The target is a GCN5-like N-acetyltransferase from Halobacteria.

Target sequence: MDPVAAEVEFRLERLEMGDHRALIAIDGSHEEEMDNRPLADGELAGFVATEIDESPPVFDRPDRVIITDIYVREPYRGTRLAHDLVDRATERAREATCTELALEVDIDNSRAIAFYEKRGFETDRRRMMRPVDSS

Starting nanobody, numbered sequentially along its chain: EVQLAESGGGLVEPGGSLRLSCAASGRTFSDLVFGWGRQAPGKQRELVATILRGGYTYYVDSVKGRFTISRDNAKNTVYLQMNSLKPEDTAVYYCNAELSNSIFDGPESWGQGTQVTVSS

Predicted complex (target, then binder):
């Protein structure tokens, strides 16, 4: 754990539209300017977006929360932000009485996969693709 | 892998407007989160607007209310409408794309940039 990175405090902005929710993490240490005008913006640090995936009536499976987008910008990797964003998605799942939290991640992204596996995610399915002739 | 090409920059007087475009090609456009960053002389590049896959938008305070990011899935294009431009907006503007759920690593794509100069 990086002690300097661990002390960054983030401001979260919530955006909601129906079953979709996004949390935007802002490093607010730059926002307020003292005697030297103009004011500086806060720095976007990362985000998590989720939606409720309701089970179709004909299936007997629980509803689940899908992480549709999650990202931590490079300066903030090594902080608690990645953990906090996943925790927020987990909190949403609990609030919505969903027993599953799901996402899709590129198979080539080994660091993200390792992070998710450490947080208890397991591979559920594969998307299989092949090129076709475009002529 | 995603290629990004910005256009629409130029010289404009304070209070004027410009619309930047970013053409994206490569894999599935709908899997990407897009943003616009800018880099003024002597400063670090900063993201100023972001549009998520679900259409959510975020803006830094200095551009909120003046800039609008949008995406057109049919044209694989992202736009930045910039109104009420100020000299402080002078910068090279870069289109950015991130693959969804690439929390630490993954393709990070930036375009070559387009110059915006706001001067009387």
């Amino acid at each position: 754990m990086d002690p300097v990175a661990a002390e960054v405090e983030f401001r979260l902005e919530r955006l909601e539209m129906g079953d979709h929710r996004a949390l935007i993490a802002i490093d607010g240490s730059h926002e307020e300017e003292m005697d030297n005008r103009p004011l500086a913006d806060g720095e976007l640090a990362g985000f998590v977006a989720t939606e409720i995936d309701e089970s179709p009536p004909v299936f007997d499976r629980p509803d689940r929360v899908i992480i549709t987008d999650i990202y931590v910008r490079e300066p903030y990797r090594g902080t608690r932000l990645a953990h906090d964003l996943v925790d927020r998605a987990t909190e949403r799942a609990r609030e919505a009485t969903c027993t599953e939290l799901a996402l899709e991640v590129d198979i080539d992204n080994s660091r993200a996969i390792a992070f998710y596996e450490k947080r208890g995610f397991e591979t559920d399915r594969r998307r299989m693709m092949r090129p076709v002739d475009s002529s | 892998e995603v290629q990004l090409a910005e256009s629409g920059g130029g010289l404009v007087e304070p209070g004027g407007s410009l619309r930047l475009s970013c053409a994206a090609s490569g894999r599935t456009f709908s899997d990407l989160v897009f943003g616009w960053g800018r880099q003024a002389p002597g400063k670090q590049r900063e993201l100023v607007a972001t549009i998520l896959r679900g259409g959510y938008t975020y803006y830094v305070d200095s551009v909120k209310g003046r800039f609008t990011i949008s995406r057109d899935n049919a044209k694989n294009t992202v736009y930045l409408q910039m109104n009420s431009l100020k000299p402080e907006d002078t910068a090279v503007y870069y289109c950015n794309a991130e693959l969804s759920n690439s929390i630490f690593d993954g393709p990070e794509s930036w375009g070559q940039g387009t110059q915006v100069t706001v001067s009387s």

All structures and binding outcomes here are computational predictions, and none has been measured.

After S100→I + S102→R + F104→W, all in the binder's CDR3, the predicted interface is plausibly as stable as before. Isoleucine lacks the hydroxyl of S100, and the hydrogen bonds to target T68 and D69 disappear. R102 forms a backbone hydrogen bond with target V72, while W104 keeps the contacts with target R77, R111 and F115 and exchanges A82 for G78 and A112. Gains and losses may cancel, and the starting design remains the baseline.

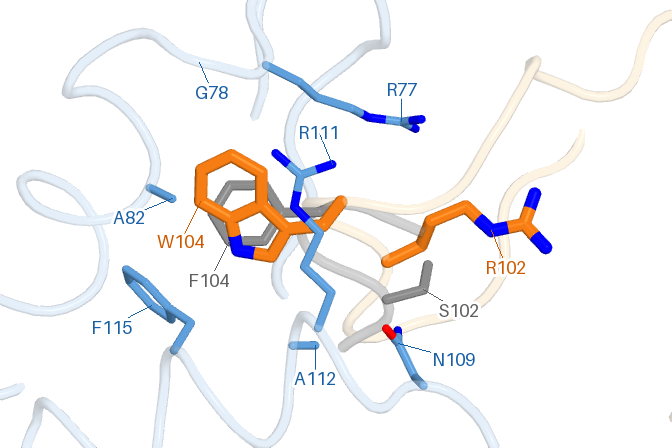
F104→W and S102→R near target R77, N109, R111 and F115, with old side chains in gray, new ones in orange and target residues in blue. Throughout, dashed lines are the polar contacts of just the one model drawn; the text counts only contacts that most of the models share.

N101→Y is predicted to be neutral for binding. The binder's asparagine hydrogen-bonds to the backbone of target I70 and E104, whereas the tyrosine rests against target T68, L103, E104 and V105. Added surface contact seems to make up for the lost polar bonds, and the baseline stands.

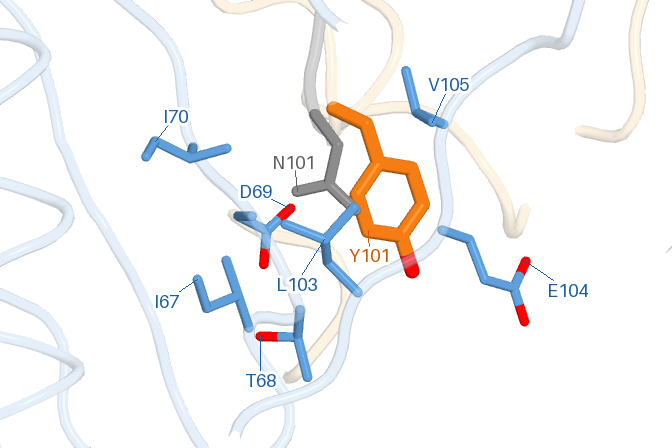
N101→Y beside target T68, I70, L103, E104 and V105.

When L52→F is applied in CDR2, contact with the target should strengthen. The leucine leans only on target F47, but the phenylalanine also reaches I24 and Y71. A larger, flat ring probably fills this hydrophobic patch on the target's strands more completely. Next door, binder R53 gains a salt bridge with target D69. This mutant becomes the baseline.

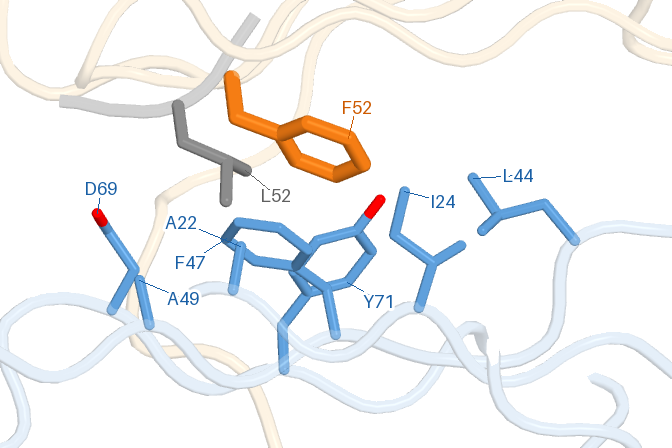
L52→F with target I24, F47 and Y71.

From what the model says, Y58→D + S100→V likely diminishes binding severely. In the baseline, Y58 of CDR2 covers target I24 and I26, and S100 hydrogen-bonds to target D69. Aspartate would bring a charge to a nonpolar surface, and valine has no hydroxyl to offer. The mutant cannot be placed reliably on the target, however, so these explanations rest on chemistry alone. Neither change is kept.

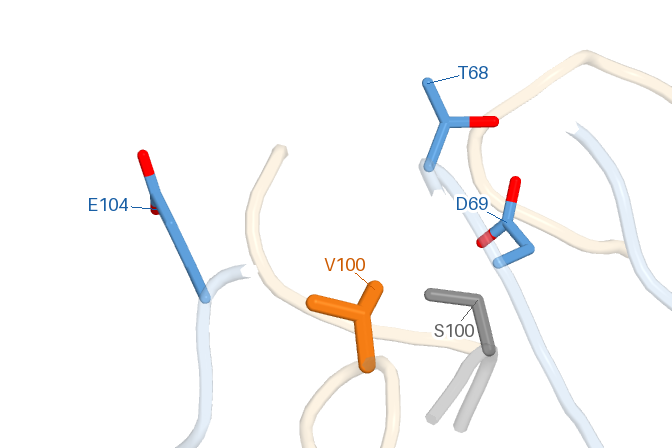
S100→V with target T68, D69 and E104.

The modelled interface after F52→P + R53→K + F104→Y is plausibly less stable. Proline retains target F47 and meets D69, but no longer reaches I24 or Y71. K53 only grazes target T68 and D69, where arginine made a hydrogen bond and a salt bridge. Y104 stays against target R111 and F115 but leaves A112. Each position gives something up, so the blame cannot be assigned to one, and the baseline is retained.

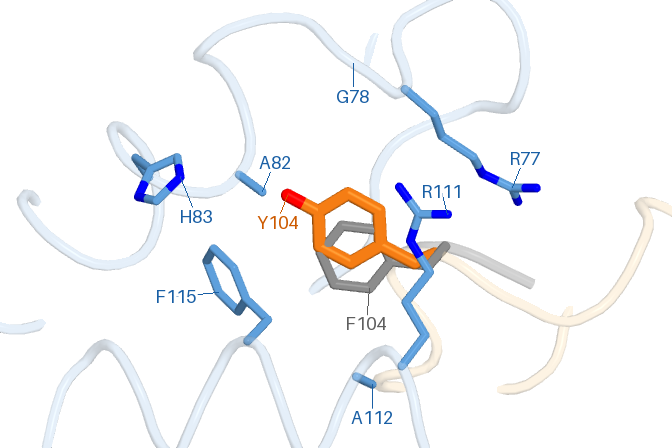
F104→Y among target R111, A112 and F115.

Y58→K + S102→N is predicted to be strongly unfavorable for binding. The lysine forms a salt bridge with target E13 and still touches I24, but loses I26. N102 preserves the backbone bond to target V72, which makes position 58 the likelier cause. An exposed ion pair may be poor compensation for a ring covering hydrophobic side chains. The mutant is set aside.

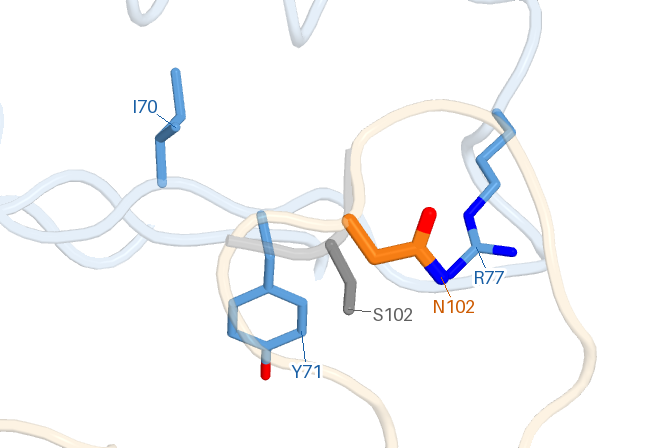
S102→N near target I70, Y71 and R77.

With F52→Y + E98→S + I103→M, the predicted contact should weaken sharply. Y52 touches target I24 and F47 but not Y71. In CDR3, E98 lies against target Y71 and pairs with R77, whereas the short, uncharged serine hardly reaches the ring and loses the salt bridge. M103 stays among target I70, F115 and Y116, gaining A82 but leaving Y71 and A112. All the changes thus draw away from Y71, which may contribute to the decline. None is carried forward.

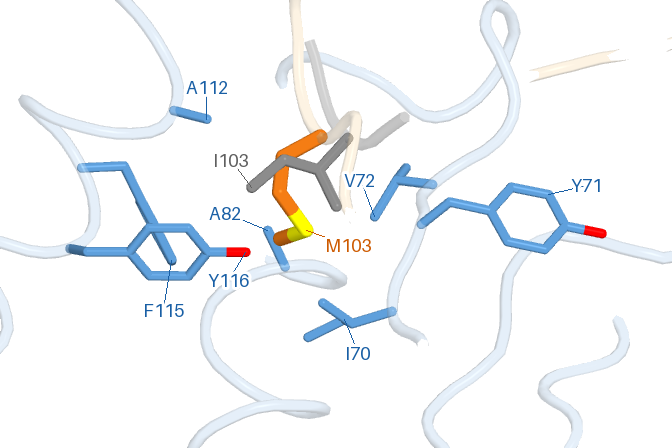
I103→M among target I70, Y71, A82, A112, F115 and Y116.

By the model's estimate, E98→D + N101→R likely enhances binding. The shorter aspartate keeps the salt bridge with target R77 and adds a hydrogen bond to Y71. N101 only brushes the target in this baseline, but R101 lies along D69, hydrogen-bonds with the T68–I70 stretch and forms a salt bridge with E104. A long, positive side chain appears to suit this acidic area, even though binder R53 loses its own bridge to D69. The two changes share the credit and enter the baseline together.

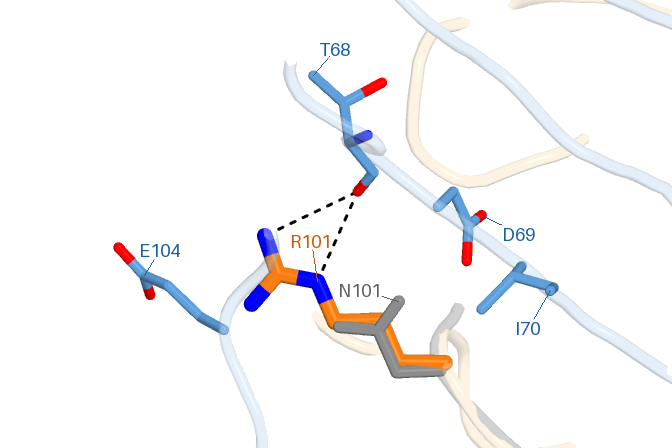
N101→R with target T68, D69, I70 and E104.

After I103→V, the computed interface is plausibly as stable as before. The isoleucine sits in a hydrophobic pocket lined by target I70, V72, A82, A112, F115 and Y116. Valine, one carbon smaller, holds on to only I70 and V72. The contacts do not explain why so little is lost, but filling the pocket seems to be optional. The baseline keeps I103.

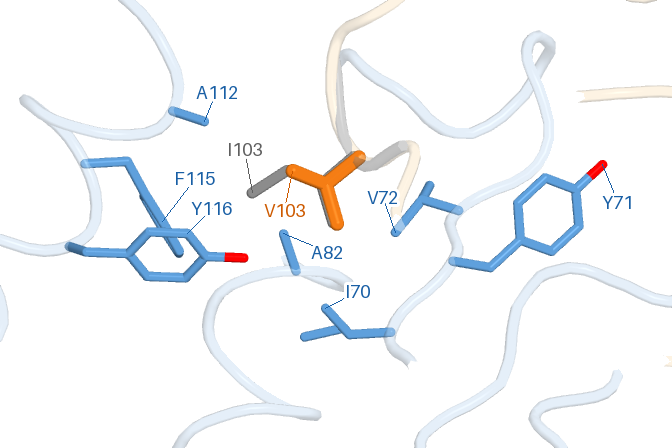
I103→V among target I70, V72, A82, A112, F115 and Y116.

F52→H + D98→Y + E108→Y is expected to be highly unfavorable for binding. Histidine puts a more polar ring against target I24 and F47 and loses L44. Y98 touches target L44 and Y71, but gives up the hydrogen bond to Y71 and the salt bridge with R77. Y108, in CDR3, also settles against Y71, at the cost of a salt bridge with target R73. The added aromatic contact apparently cannot offset these losses, and the baseline is unchanged.

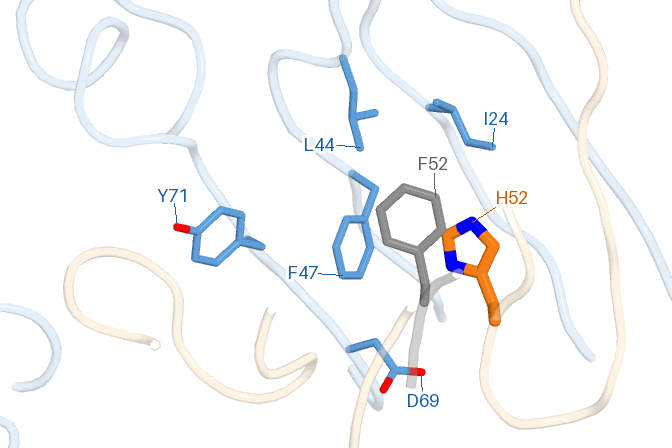
F52→H beside target I24, L44, F47 and Y71.

When Y58→F + I103→V + P107→R is applied, the modelled contact should strengthen. F58 keeps the ring against target I24, I26 and L44 while shedding the hydroxyl and the contact with E13, which now pairs with K64 of the binder's framework. V103 touches target I70, V72 and A82. R107 only skims target R77, where proline had no steady contact. Since I103→V alone is neutral, the gain probably comes from position 58, position 107 or the combination. This mutant is the new baseline.

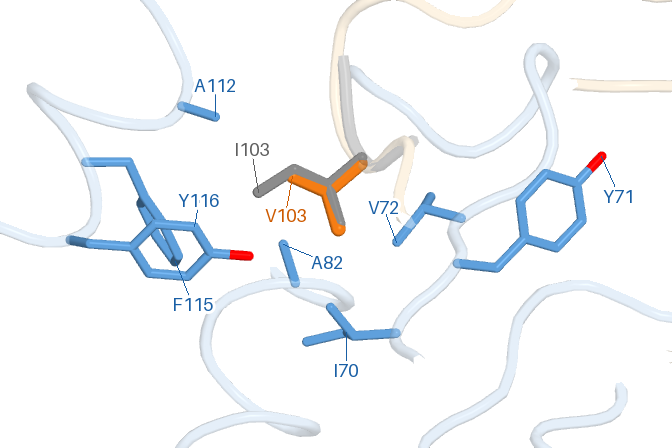
I103→V with target I70, V72, A82 and F115.

According to the model, F34→L + L99→R likely has little effect on binding. Position 34, in CDR1, makes no steady contact with the target as either residue. L99 merely grazes target Y71, whereas R99 forms salt bridges with target D106 and D108. Those bridges may be too exposed to water to add much, or be offset as binder S100 loses its hydrogen bond to target D69. The changes are not adopted.

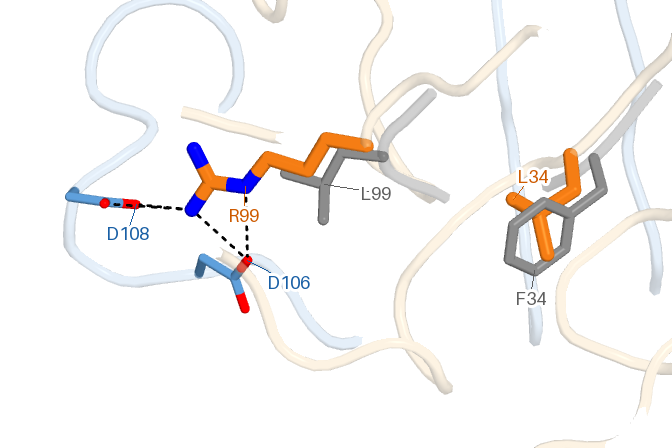
L99→R and F34→L, with target D106 and D108.

The predicted interface after D98→T is plausibly less stable. Threonine still touches target Y71, but neither hydrogen-bonds to it nor pairs with R77. Binder R101 also loses its backbone bonds to target D69 and I70. As a lone change, this is the clearest evidence that the carboxylate at position 98 matters, perhaps partly by steadying the loop. D98 stays.

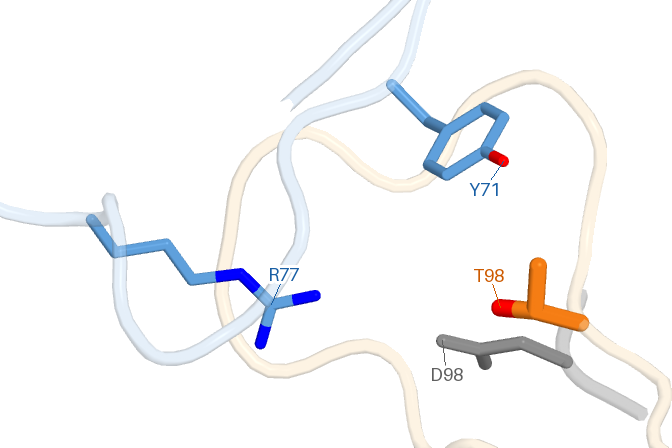
D98→T with target Y71 and R77.

R101→H + E108→F is computed to be unfavorable for binding. H101 retains the backbone bonds to target D69 and I70, but this shorter, mostly neutral side chain forms no salt bridge with E104. F108 rests against target E74, removing a like-charge clash there but also the salt bridge with R73. Either lost ion pair could account for the result, and the baseline holds.

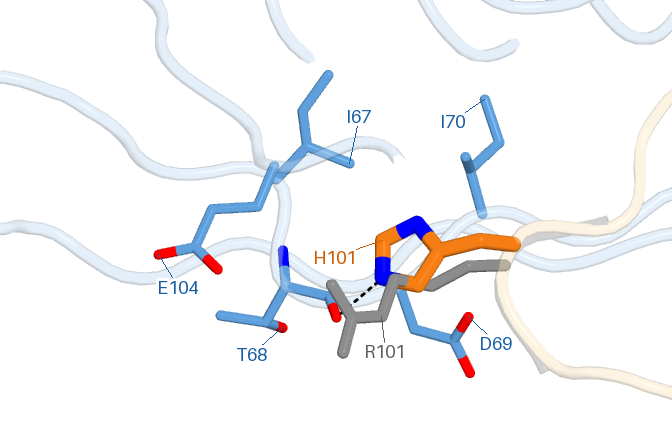
R101→H beside target D69, I70 and E104.

When F52→W + S102→Y is applied, the predicted contact should weaken greatly. Tryptophan keeps target F47 and exchanges L44 for I24. The small S102 bonds through its backbone to target I70 and V72 and also hydrogen-bonds to R77. Y102 abandons these partners for target D106, D108 and N109, and binder R101 loses its backbone bonds too. The tyrosine may pull the loop away from the target's strand, although the bulkier W52 could also be responsible. Both changes are dropped.

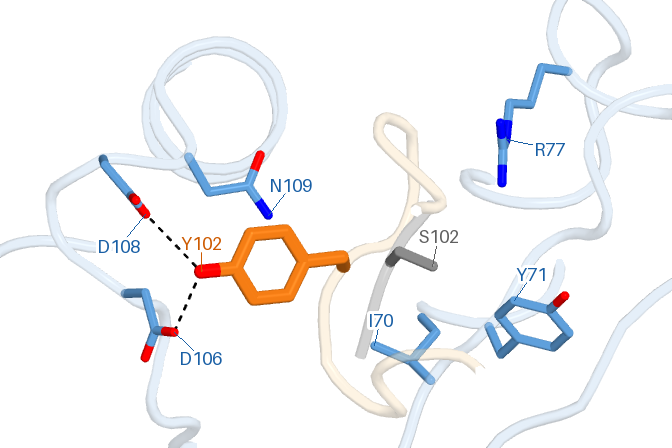
S102→Y with target I70, R77, D106, D108 and N109.

The best design overall carries L52→F + Y58→F + E98→D + N101→R + I103→V + P107→R. It is predicted to bind far better than the starting nanobody, with a confidently modelled interface.

Final sequence: EVQLAESGGGLVEPGGSLRLSCAASGRTFSDLVFGWGRQAPGKQRELVATIFRGGYTFYVDSVKGRFTISRDNAKNTVYLQMNSLKPEDTAVYYCNADLSRSVFDGRESWGQGTQVTVSS

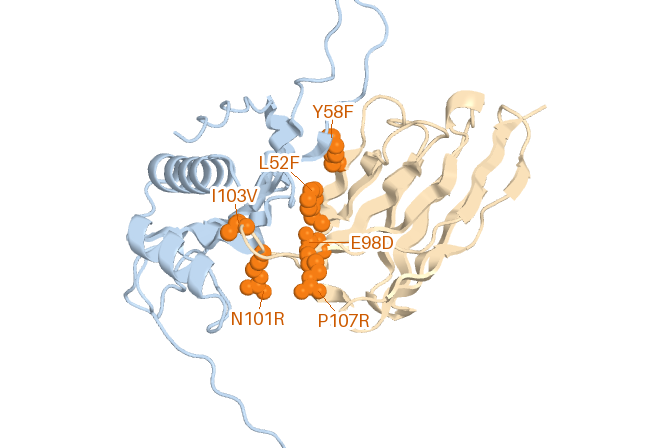
The final complex, with the target in pale blue, the binder in pale orange and the side chains that differ from the start as orange spheres.

The predictions favor a binder that covers the target's hydrophobic strand surface, around I24, I26, L44 and F47, with plain aromatic rings at CDR2 positions 52 and 58. Phenylalanine outperforms leucine at 52, while proline, tyrosine, histidine and tryptophan there appear only in poorer mutants, always alongside other changes. Both mutants with a charge at 58 fare much worse, again with a second change present.

In CDR3, the predictions favor complementary charges: aspartate at 98 for target Y71 and R77, arginine at 101 for target D69 and E104, and probably glutamate at 108 for target R73. Serine at 102 lets the backbone pair with target I70 and V72. Valine or isoleucine at 103 and phenylalanine at 104 supply hydrophobic contact between that strand and the helices bearing target A82 and F115. The changes to avoid are those that remove the acid at 98, put charge on the hydrophobic patch or disturb the backbone pairing. A new salt bridge alone is no assurance of better predicted binding.